# Reading a Protein Interface One Side Chain at a Time

The target is a DUF4406 domain-containing protein, and the binder is a small designed protein.

Target sequence: MRVYISGPITGTEDYQERFAKAQEHLESQGYTVINPALVDMIMPADATYDEYMCVDYCLLDMCDTIYMLEGWEKSPGANRELGFALAKHHTIMRENVK

Starting binder sequence: DYEIIDNDDIIIERFLEYVSQLIEAVDGGDPDEVDEIVSDATDFFDILLEYDPNEEYEEMYLSFLSLYEELVQ

Folding the sequences together gives this model.
Amino acid sequence: MRVYISGPITGTEDYQERFAKAQEHLESQGYTVINPALVDMIMPADATYDEYMCVDYCLLDMCDTIYMLEGWEKSPGANRELGFALAKHHTIMRENVK
Amino acid sequence: DYEIIDNDDIIIERFLEYVSQLIEAVDGGDPDEVDEIVSDATDFFDILLEYDPNEEYEEMYLSFLSLYEELVQ
Repeated sequence: MRVYISGPITGTEDYQERFAKAQEHLESQGYTVINPALVDMIMPADATYDEYMCVDYCLLDMCDTIYMLEGWEKSPGANRELGFALAKHHTIMRENVK
Repeated sequence: DYEIIDNDDIIIERFLEYVSQLIEAVDGGDPDEVDEIVSDATDFFDILLEYDPNEEYEEMYLSFLSLYEELVQ
């Protein structure tokens, strides 16, 4: 199973740490994880929102499961990714925060 | 820890949340917030229906748009 991590990035200073912790958690349970927070490391400084979303949709399409981090409800990008995942019949996982 | 969600349940949840947010934003008289909520809902349903043209999901989307038109007239 390939799992795409989805959650708030814009305006969230600790997003890379949150995505990395989610990745470690999922990998410990035997999942193959695609962590899109790492995309920022390869994108040019002037990359547009649409260019980021295009890359993220391709990564999500490689997966069969989306993992929704806490706060996803307020993230427009995560909600678009959720719509894509639902249309493709991905398994939907929602992070439980105690 | 995590939970696995039924796809239909989360679509209904998103629809109801967008409806609730729209009603609250219109009632509060904040046109920027109304525009943001409509944009978010449109983006969600446009992508959903582009890849899964489902009559039930389309009816939800059309109901949201109809409510929007009714509230802003």

Every structure and outcome here is computed by a structure prediction model; none has been tested by experiment.

1. Tell me if Arg14His compromises binding. Result: Yes, binding is predicted to be compromised, by a plain margin, and the starting design stays the current lead. Arg14 sits on the binder's first helix, where it lies against the target's Trp72 and hydrogen-bonds to the target's Asn79. With His14 the model finds no placement it can trust, so the new contacts can't be compared. One plausible reason is reach: histidine is shorter than arginine and may not serve both neighbors.

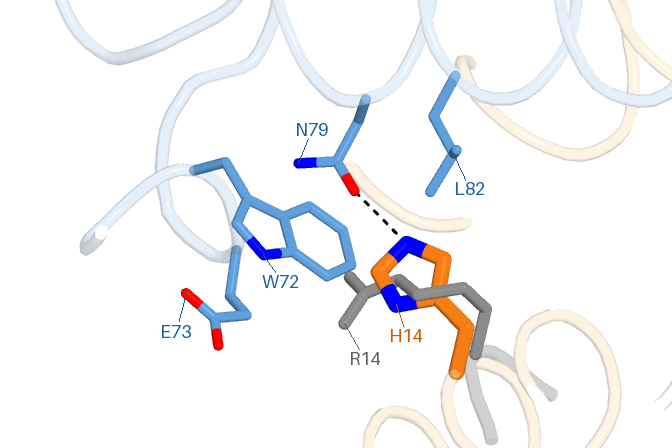
Arg14His in close-up, with the old side chain in gray, the new one in orange and the target's Trp72, Glu73, Asn79 and Leu82 in blue. These views use one predicted model apiece and draw its polar contacts as dashes; the description keeps to bonds found in a majority of the models.

2. Would you kindly tell me whether the Glu3Gln candidate is a gain or a loss for binding, in your view? Result: Seemingly neither; the prediction is a wash, and the current lead is unchanged. Glu3 lies on the binder's edge strand, pairing backbone to backbone with the target's Arg94 and forming a salt bridge to that same residue. Gln3 has no charge, so the salt bridge goes, but the backbone pairing remains. That surviving pairing may be why the edit costs so little.

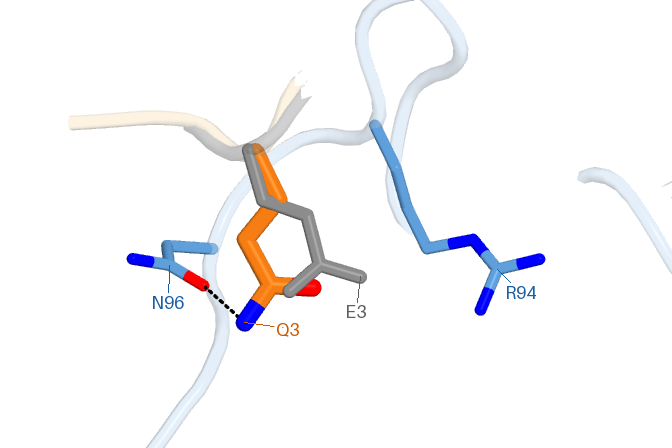
Glu3Gln in close-up, with the target's Arg94 and Asn96.

3. True or false: relative to the current lead, Tyr51Phe would favor binding to the target. Result: False; predicted binding is about the same, and the edit is not carried forward. Tyr51, near the end of the binder's second helix, rests against the target's Phe84. Phe51 keeps that contact and adds one with the target's Lys88. The two side chains differ only by a hydroxyl, which makes no hydrogen bond to the target in the model, so a small effect is unsurprising.

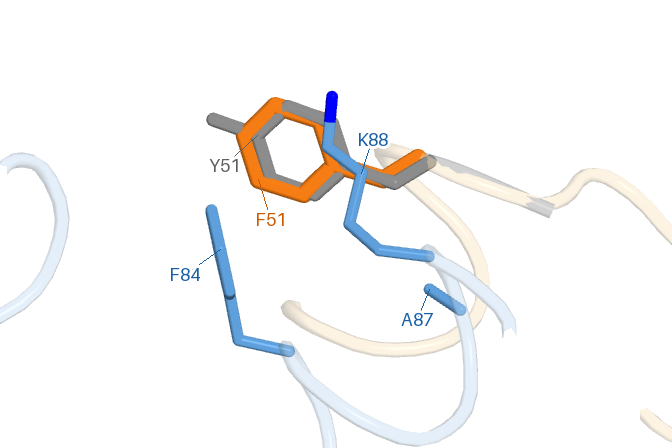
Tyr51Phe in close-up, with the target's Phe84, Ala87 and Lys88.

4. Explain how Ile47Val changes binding to the target. Result: It boosts predicted binding by a large margin, and this candidate becomes the current lead. Ile47, on the binder's second helix, touches the target's Tyr57, Arg80, Gly83 and Phe84. The smaller Val47 keeps only Arg80 and Phe84. Elsewhere, the binder's Ile10 reaches the target's Ile92, Tyr18 hydrogen-bonds to Asn79 and Glu36 lies against Lys74, while the Glu3 salt bridge, the backbone pairing of Ile5 with Ile92 and the contact of Ile10 with Leu82 disappear. This mixed tally doesn't explain so large a gain; perhaps the slimmer side chain lets the helix settle better.

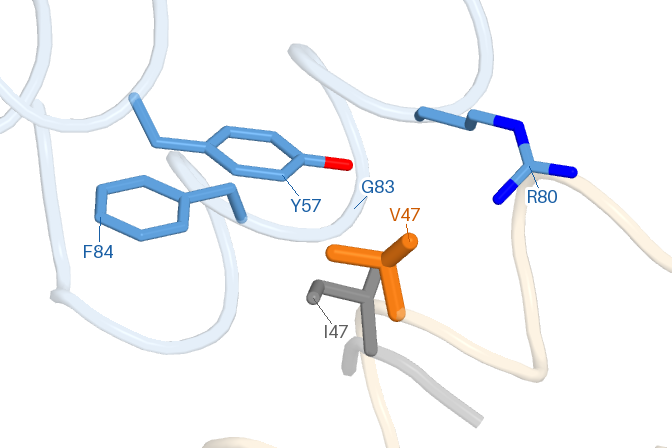
Ile47Val in close-up, with the target's Tyr57, Arg80, Gly83 and Phe84.

5. Tell me if Leu48Arg compromises binding. Result: Yes, predicted binding is badly compromised, and the Val47 design remains the current lead. Leu48 is the next residue along the second helix, nestled against the target's Gly83, Leu86 and Ala87. Arg48 touches the same three residues, so the contact list alone doesn't reveal the problem. The likely issue is character: a charged side chain now sits where the target offers mostly nonpolar surface.

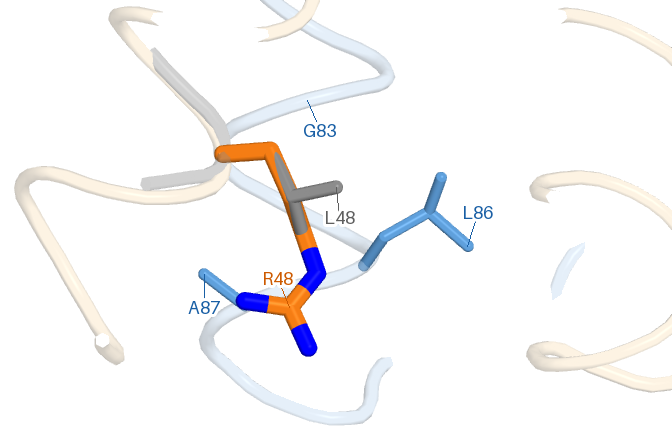
Leu48Arg in close-up, with the target's Gly83, Leu86 and Ala87.

6. Would you kindly tell me whether the Ile4Phe candidate is a gain or a loss for binding, in your view? Result: Seemingly neither; predicted binding barely moves, and the current lead stands. Ile4, on the binder's strand, lies against Thr91 and Met93 on a strand of the target. The bulkier Phe4 holds no lasting contact with the target. Since losing those contacts changes so little, they probably contribute little in this model.

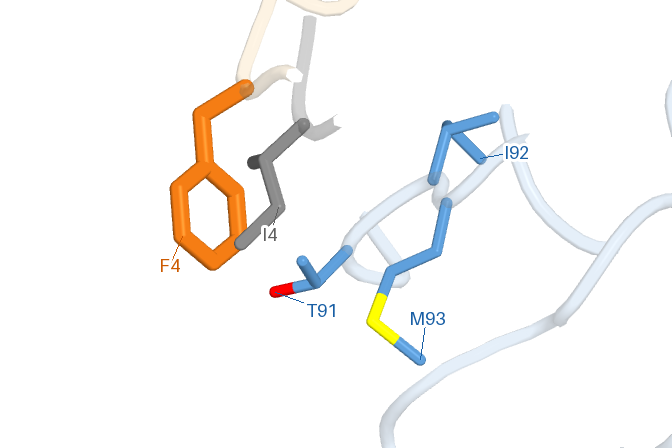
Ile4Phe in close-up, with the target's Thr91, Ile92 and Met93.

7. True or false: relative to the current lead, Phe44Asn would favor binding to the target. Result: False; it is predicted to disfavor binding strongly, and it is set aside. Phe44 projects from the second helix onto the target's Leu82, Gly83 and Leu86. With Asn44 the model no longer places the complex with confidence, so there are no new contacts to weigh. Asparagine is smaller and polar, and probably can't replace the broad nonpolar surface of phenylalanine.

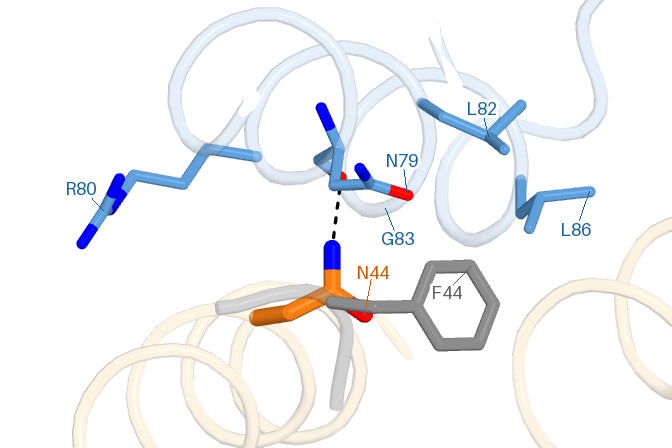
Phe44Asn in close-up, with the target's Asn79, Arg80, Leu82, Gly83 and Leu86.

8. Explain how Tyr2Gln changes binding to the target. Result: It leaves predicted binding about as it is, and the current lead is kept. Tyr2, at the start of the binder's strand, hydrogen-bonds to the target's Tyr31, lies against Tyr31, Tyr67 and Met93, and uses its backbone to hydrogen-bond with Asn96. Gln2 gives up all of this for a glancing touch on Lys98. Elsewhere, the side chain of the binder's Asn7 switches its hydrogen bond from the backbone of His90 to that of Leu86, Val47 reaches Tyr57, and Glu36 leaves Lys74. The contacts don't explain why so much can be lost at so little cost.

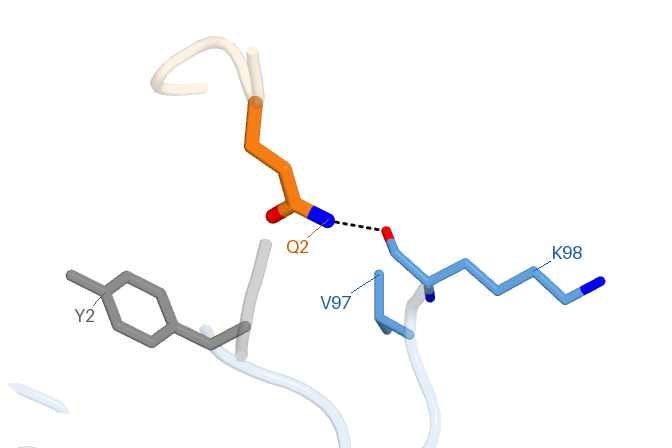
Tyr2Gln in close-up, the old binder laid onto the new pose, with the target's Val97 and Lys98.

9. Tell me if Asp43His compromises binding. Result: Yes, the model expects a large loss, and the current lead is unchanged. Asp43, on the second helix, forms a salt bridge with the target's Arg80 and also touches Pro76. His43 still packs against Arg80 and hydrogen-bonds to it, but the salt bridge and the Pro76 contact are gone. Histidine brings no negative charge to meet the arginine, which likely matters here.

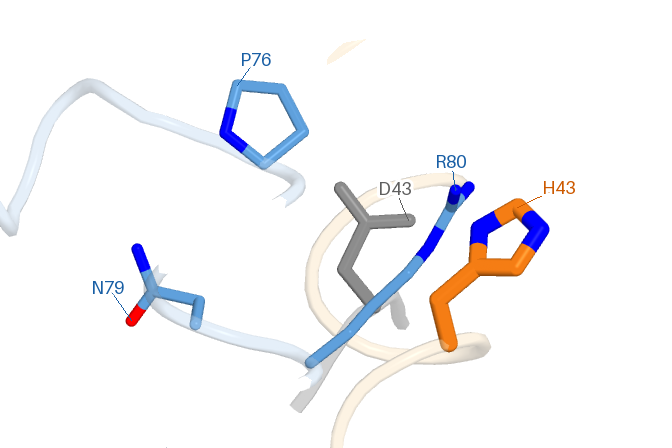
Asp43His in close-up, with the target's Pro76, Asn79 and Arg80.

10. Would you kindly tell me whether the Asn7Arg candidate is a gain or a loss for binding, in your view? Result: Seemingly a loss, and a large one by prediction; the current lead stays. Asn7, on the first helix, lies against the target's Leu86 while its side chain hydrogen-bonds to the backbone of His90. Arg7 bonds to the backbone of Leu86 instead and spreads onto His89. The binder's Glu3 regains its salt bridge with Arg94, but Asp40 loses its own with Lys74. A likely reason is size: the longer side chain may crowd a spot that suits a small one.

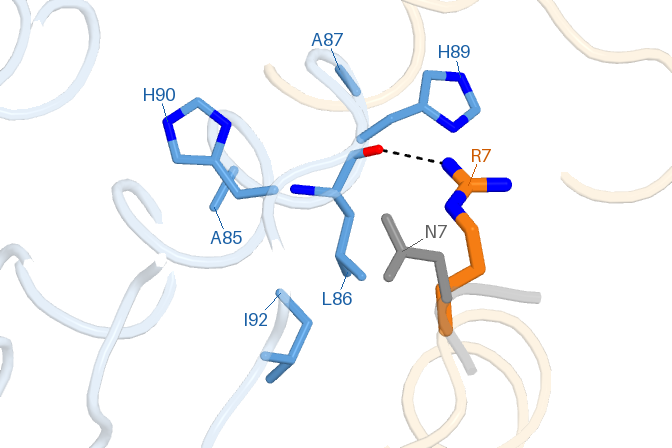
Asn7Arg in close-up, with the target's Ala85, Leu86, Ala87, His89, His90 and Ile92.

11. True or false: relative to the current lead, Ile4Leu would favor binding to the target. Result: False; predicted binding is essentially unaffected, and the edit is not adopted. Leu4 keeps the contact that Ile4 makes with the target's Thr91 but drops Met93. Leucine and isoleucine are alike in size and polarity, which fits the flat outcome.

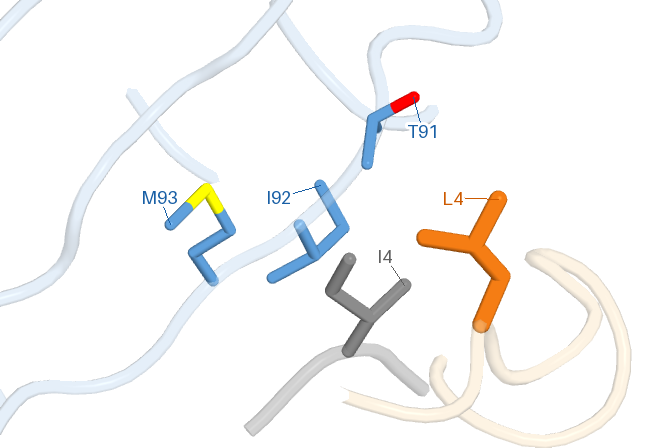
Ile4Leu in close-up, with the target's Thr91, Ile92 and Met93.

12. Explain how Phe44Arg changes binding to the target. Result: It erodes predicted binding severely, so Phe44 stays in the current lead. Phe44 covers the target's Leu82, Gly83 and Leu86; with Arg44 the model again gives no dependable placement. Arginine is long, but it is charged, and that probably suits this nonpolar patch poorly.

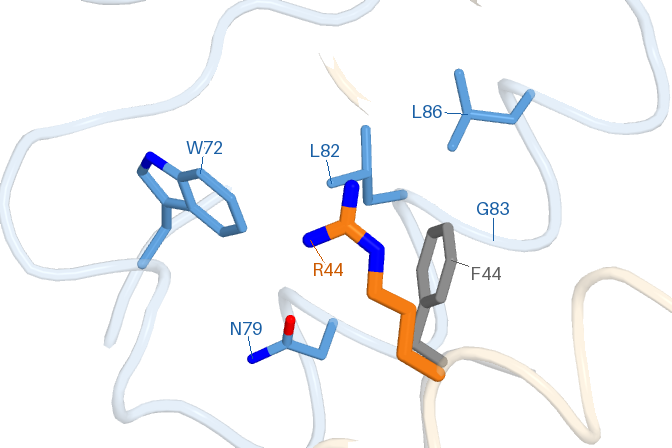
Phe44Arg in close-up, with the target's Trp72, Asn79, Leu82, Gly83 and Leu86.

13. Tell me if Leu48Pro compromises binding. Result: Yes, a large loss is predicted, and the current lead is retained. Pro48 still touches the target's Gly83 and Ala87 but loses the contact that Leu48 makes with Leu86. Farther away, the binder's Asp40 loses its salt bridge with Lys74. Proline is smaller than leucine and generally sits poorly within a helix, so either property could contribute.

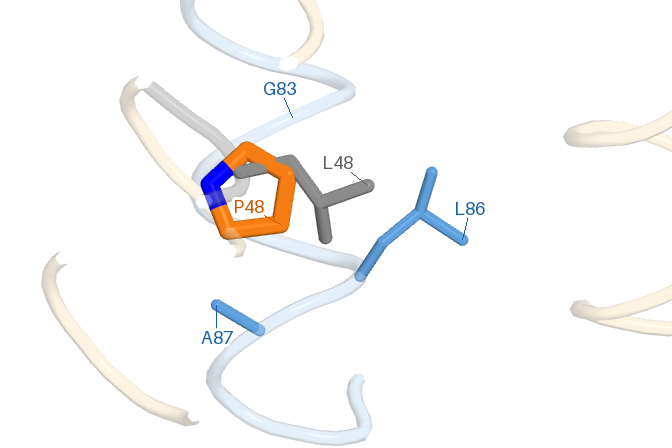
Leu48Pro in close-up, with the target's Gly83, Leu86 and Ala87.

14. Would you kindly tell me whether the Asn7Tyr candidate is a gain or a loss for binding, in your view? Result: Seemingly a loss, again predicted to be large, and the current lead holds. Tyr7 stays against the target's Leu86 and adds His89, but the side-chain hydrogen bond from Asn7 to the backbone of His90 is gone. As an inference, a bulky ring is too large for this position, and its extra contact doesn't compensate.

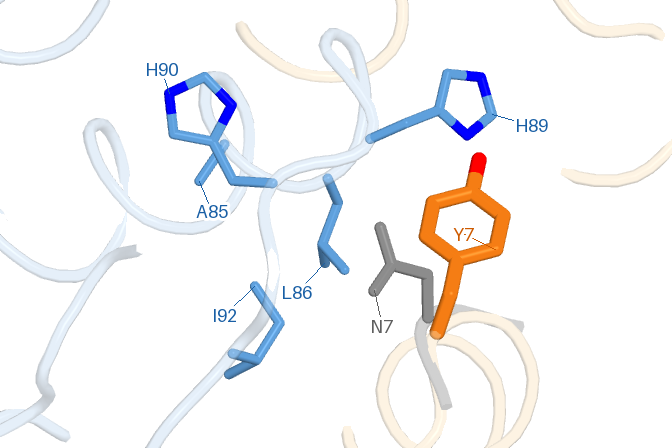
Asn7Tyr in close-up, with the target's Ala85, Leu86, His89, His90 and Ile92.

15. True or false: relative to the current lead, Asp40Leu would favor binding to the target. Result: True; predicted binding improves plainly, and this candidate becomes the current lead. Asp40, on the second helix, forms a salt bridge with the target's Lys74. Leu40 can't, but it packs against Lys74, Pro76 and Asn79, and the binder's Glu36 takes up a salt bridge with Lys74. The gain may come from adding nonpolar packing while a neighbor still answers the lysine's charge.

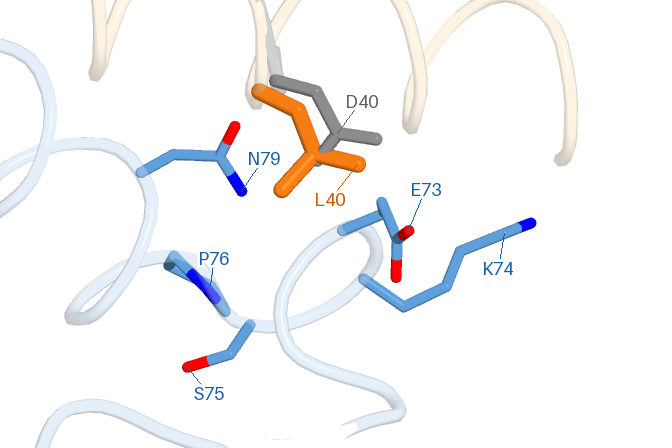
Asp40Leu in close-up, with the target's Glu73, Lys74, Ser75, Pro76 and Asn79.

16. Explain how Ile10Met changes binding to the target. Result: It boosts predicted binding plainly, and the current lead now carries Met10. Ile10, on the first helix, touches the target's Leu86 and Ile92. Met10 keeps both and adds Trp72 and Leu82. Methionine is longer and still nonpolar, which probably helps it cover more of this greasy surface.

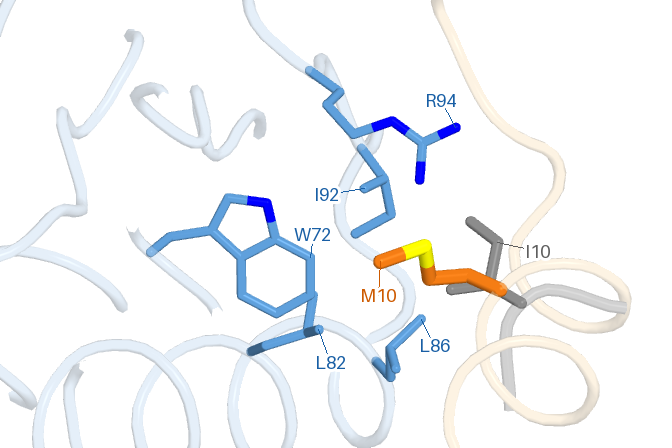
Ile10Met in close-up, with the target's Trp72, Leu82, Leu86, Ile92 and Arg94.

17. Tell me if Asn7Leu compromises binding. Result: Yes, predicted binding is plainly worse, and the edit is not carried forward. Leu7 packs against the target's Leu86 and His89 but can't make the side-chain hydrogen bond that Asn7 makes to the backbone of His90. Leucine is also larger than asparagine, so lost polarity and added bulk may both count.

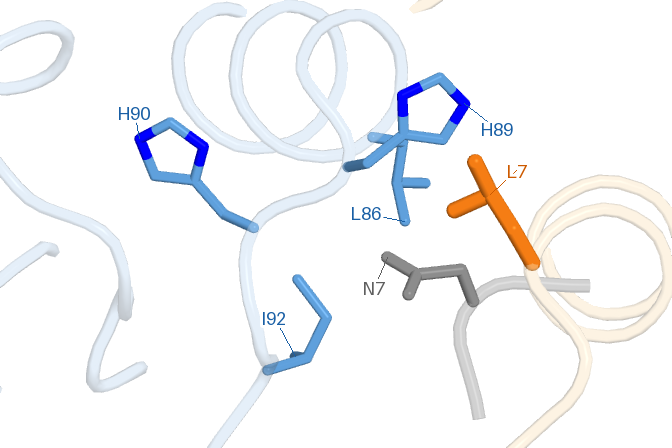
Asn7Leu in close-up, with the target's Leu86, His89, His90 and Ile92.

The overall best is therefore the candidate carrying Ile47Val + Asp40Leu + Ile10Met, predicted to bind far better than the starting design.

Final binder sequence: DYEIIDNDDMIIERFLEYVSQLIEAVDGGDPDEVDEIVSLATDFFDVLLEYDPNEEYEEMYLSFLSLYEELVQ

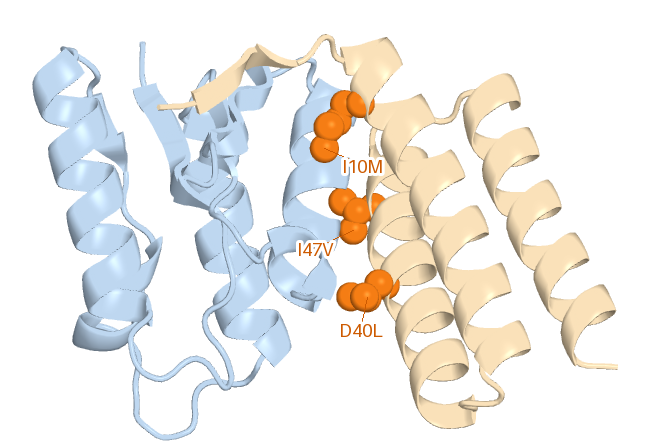
The whole final complex, target in pale blue and binder in pale orange, with the edited side chains Met10, Leu40 and Val47 as orange spheres.

What this target wants from a binder

The predictions favor a nonpolar core built from two binder helices. Phe44 covers the target's Leu82, Gly83 and Leu86, and neither a polar nor a charged replacement is tolerated. Leu48 belongs beside Gly83, Leu86 and Ala87; avoid arginine or proline there. At position 10, a long, flexible nonpolar side chain such as methionine is favored over isoleucine. At position 47, the slimmer valine does much better than isoleucine, though the contacts don't say why.

Around that core, charge and size matter. Position 43 favors a negative side chain facing the target's Arg80. Position 14 favors arginine over histidine, near Trp72 and Asn79. Position 40 favors leucine over aspartate, with Glu36 nearby to meet Lys74. Position 7 favors a small, polar asparagine: arginine, tyrosine and leucine all do worse, whatever contacts they add.

The edge strand is more forgiving. Single edits at positions 2, 3 and 4 barely change the prediction, and neither does Tyr51Phe on the second helix. Those positions leave room for variation, though only the substitutions described here have been tried, one at a time. The broader lesson is to match the character of the surface first, because a longer list of contacts does not reliably mean a better predicted binder.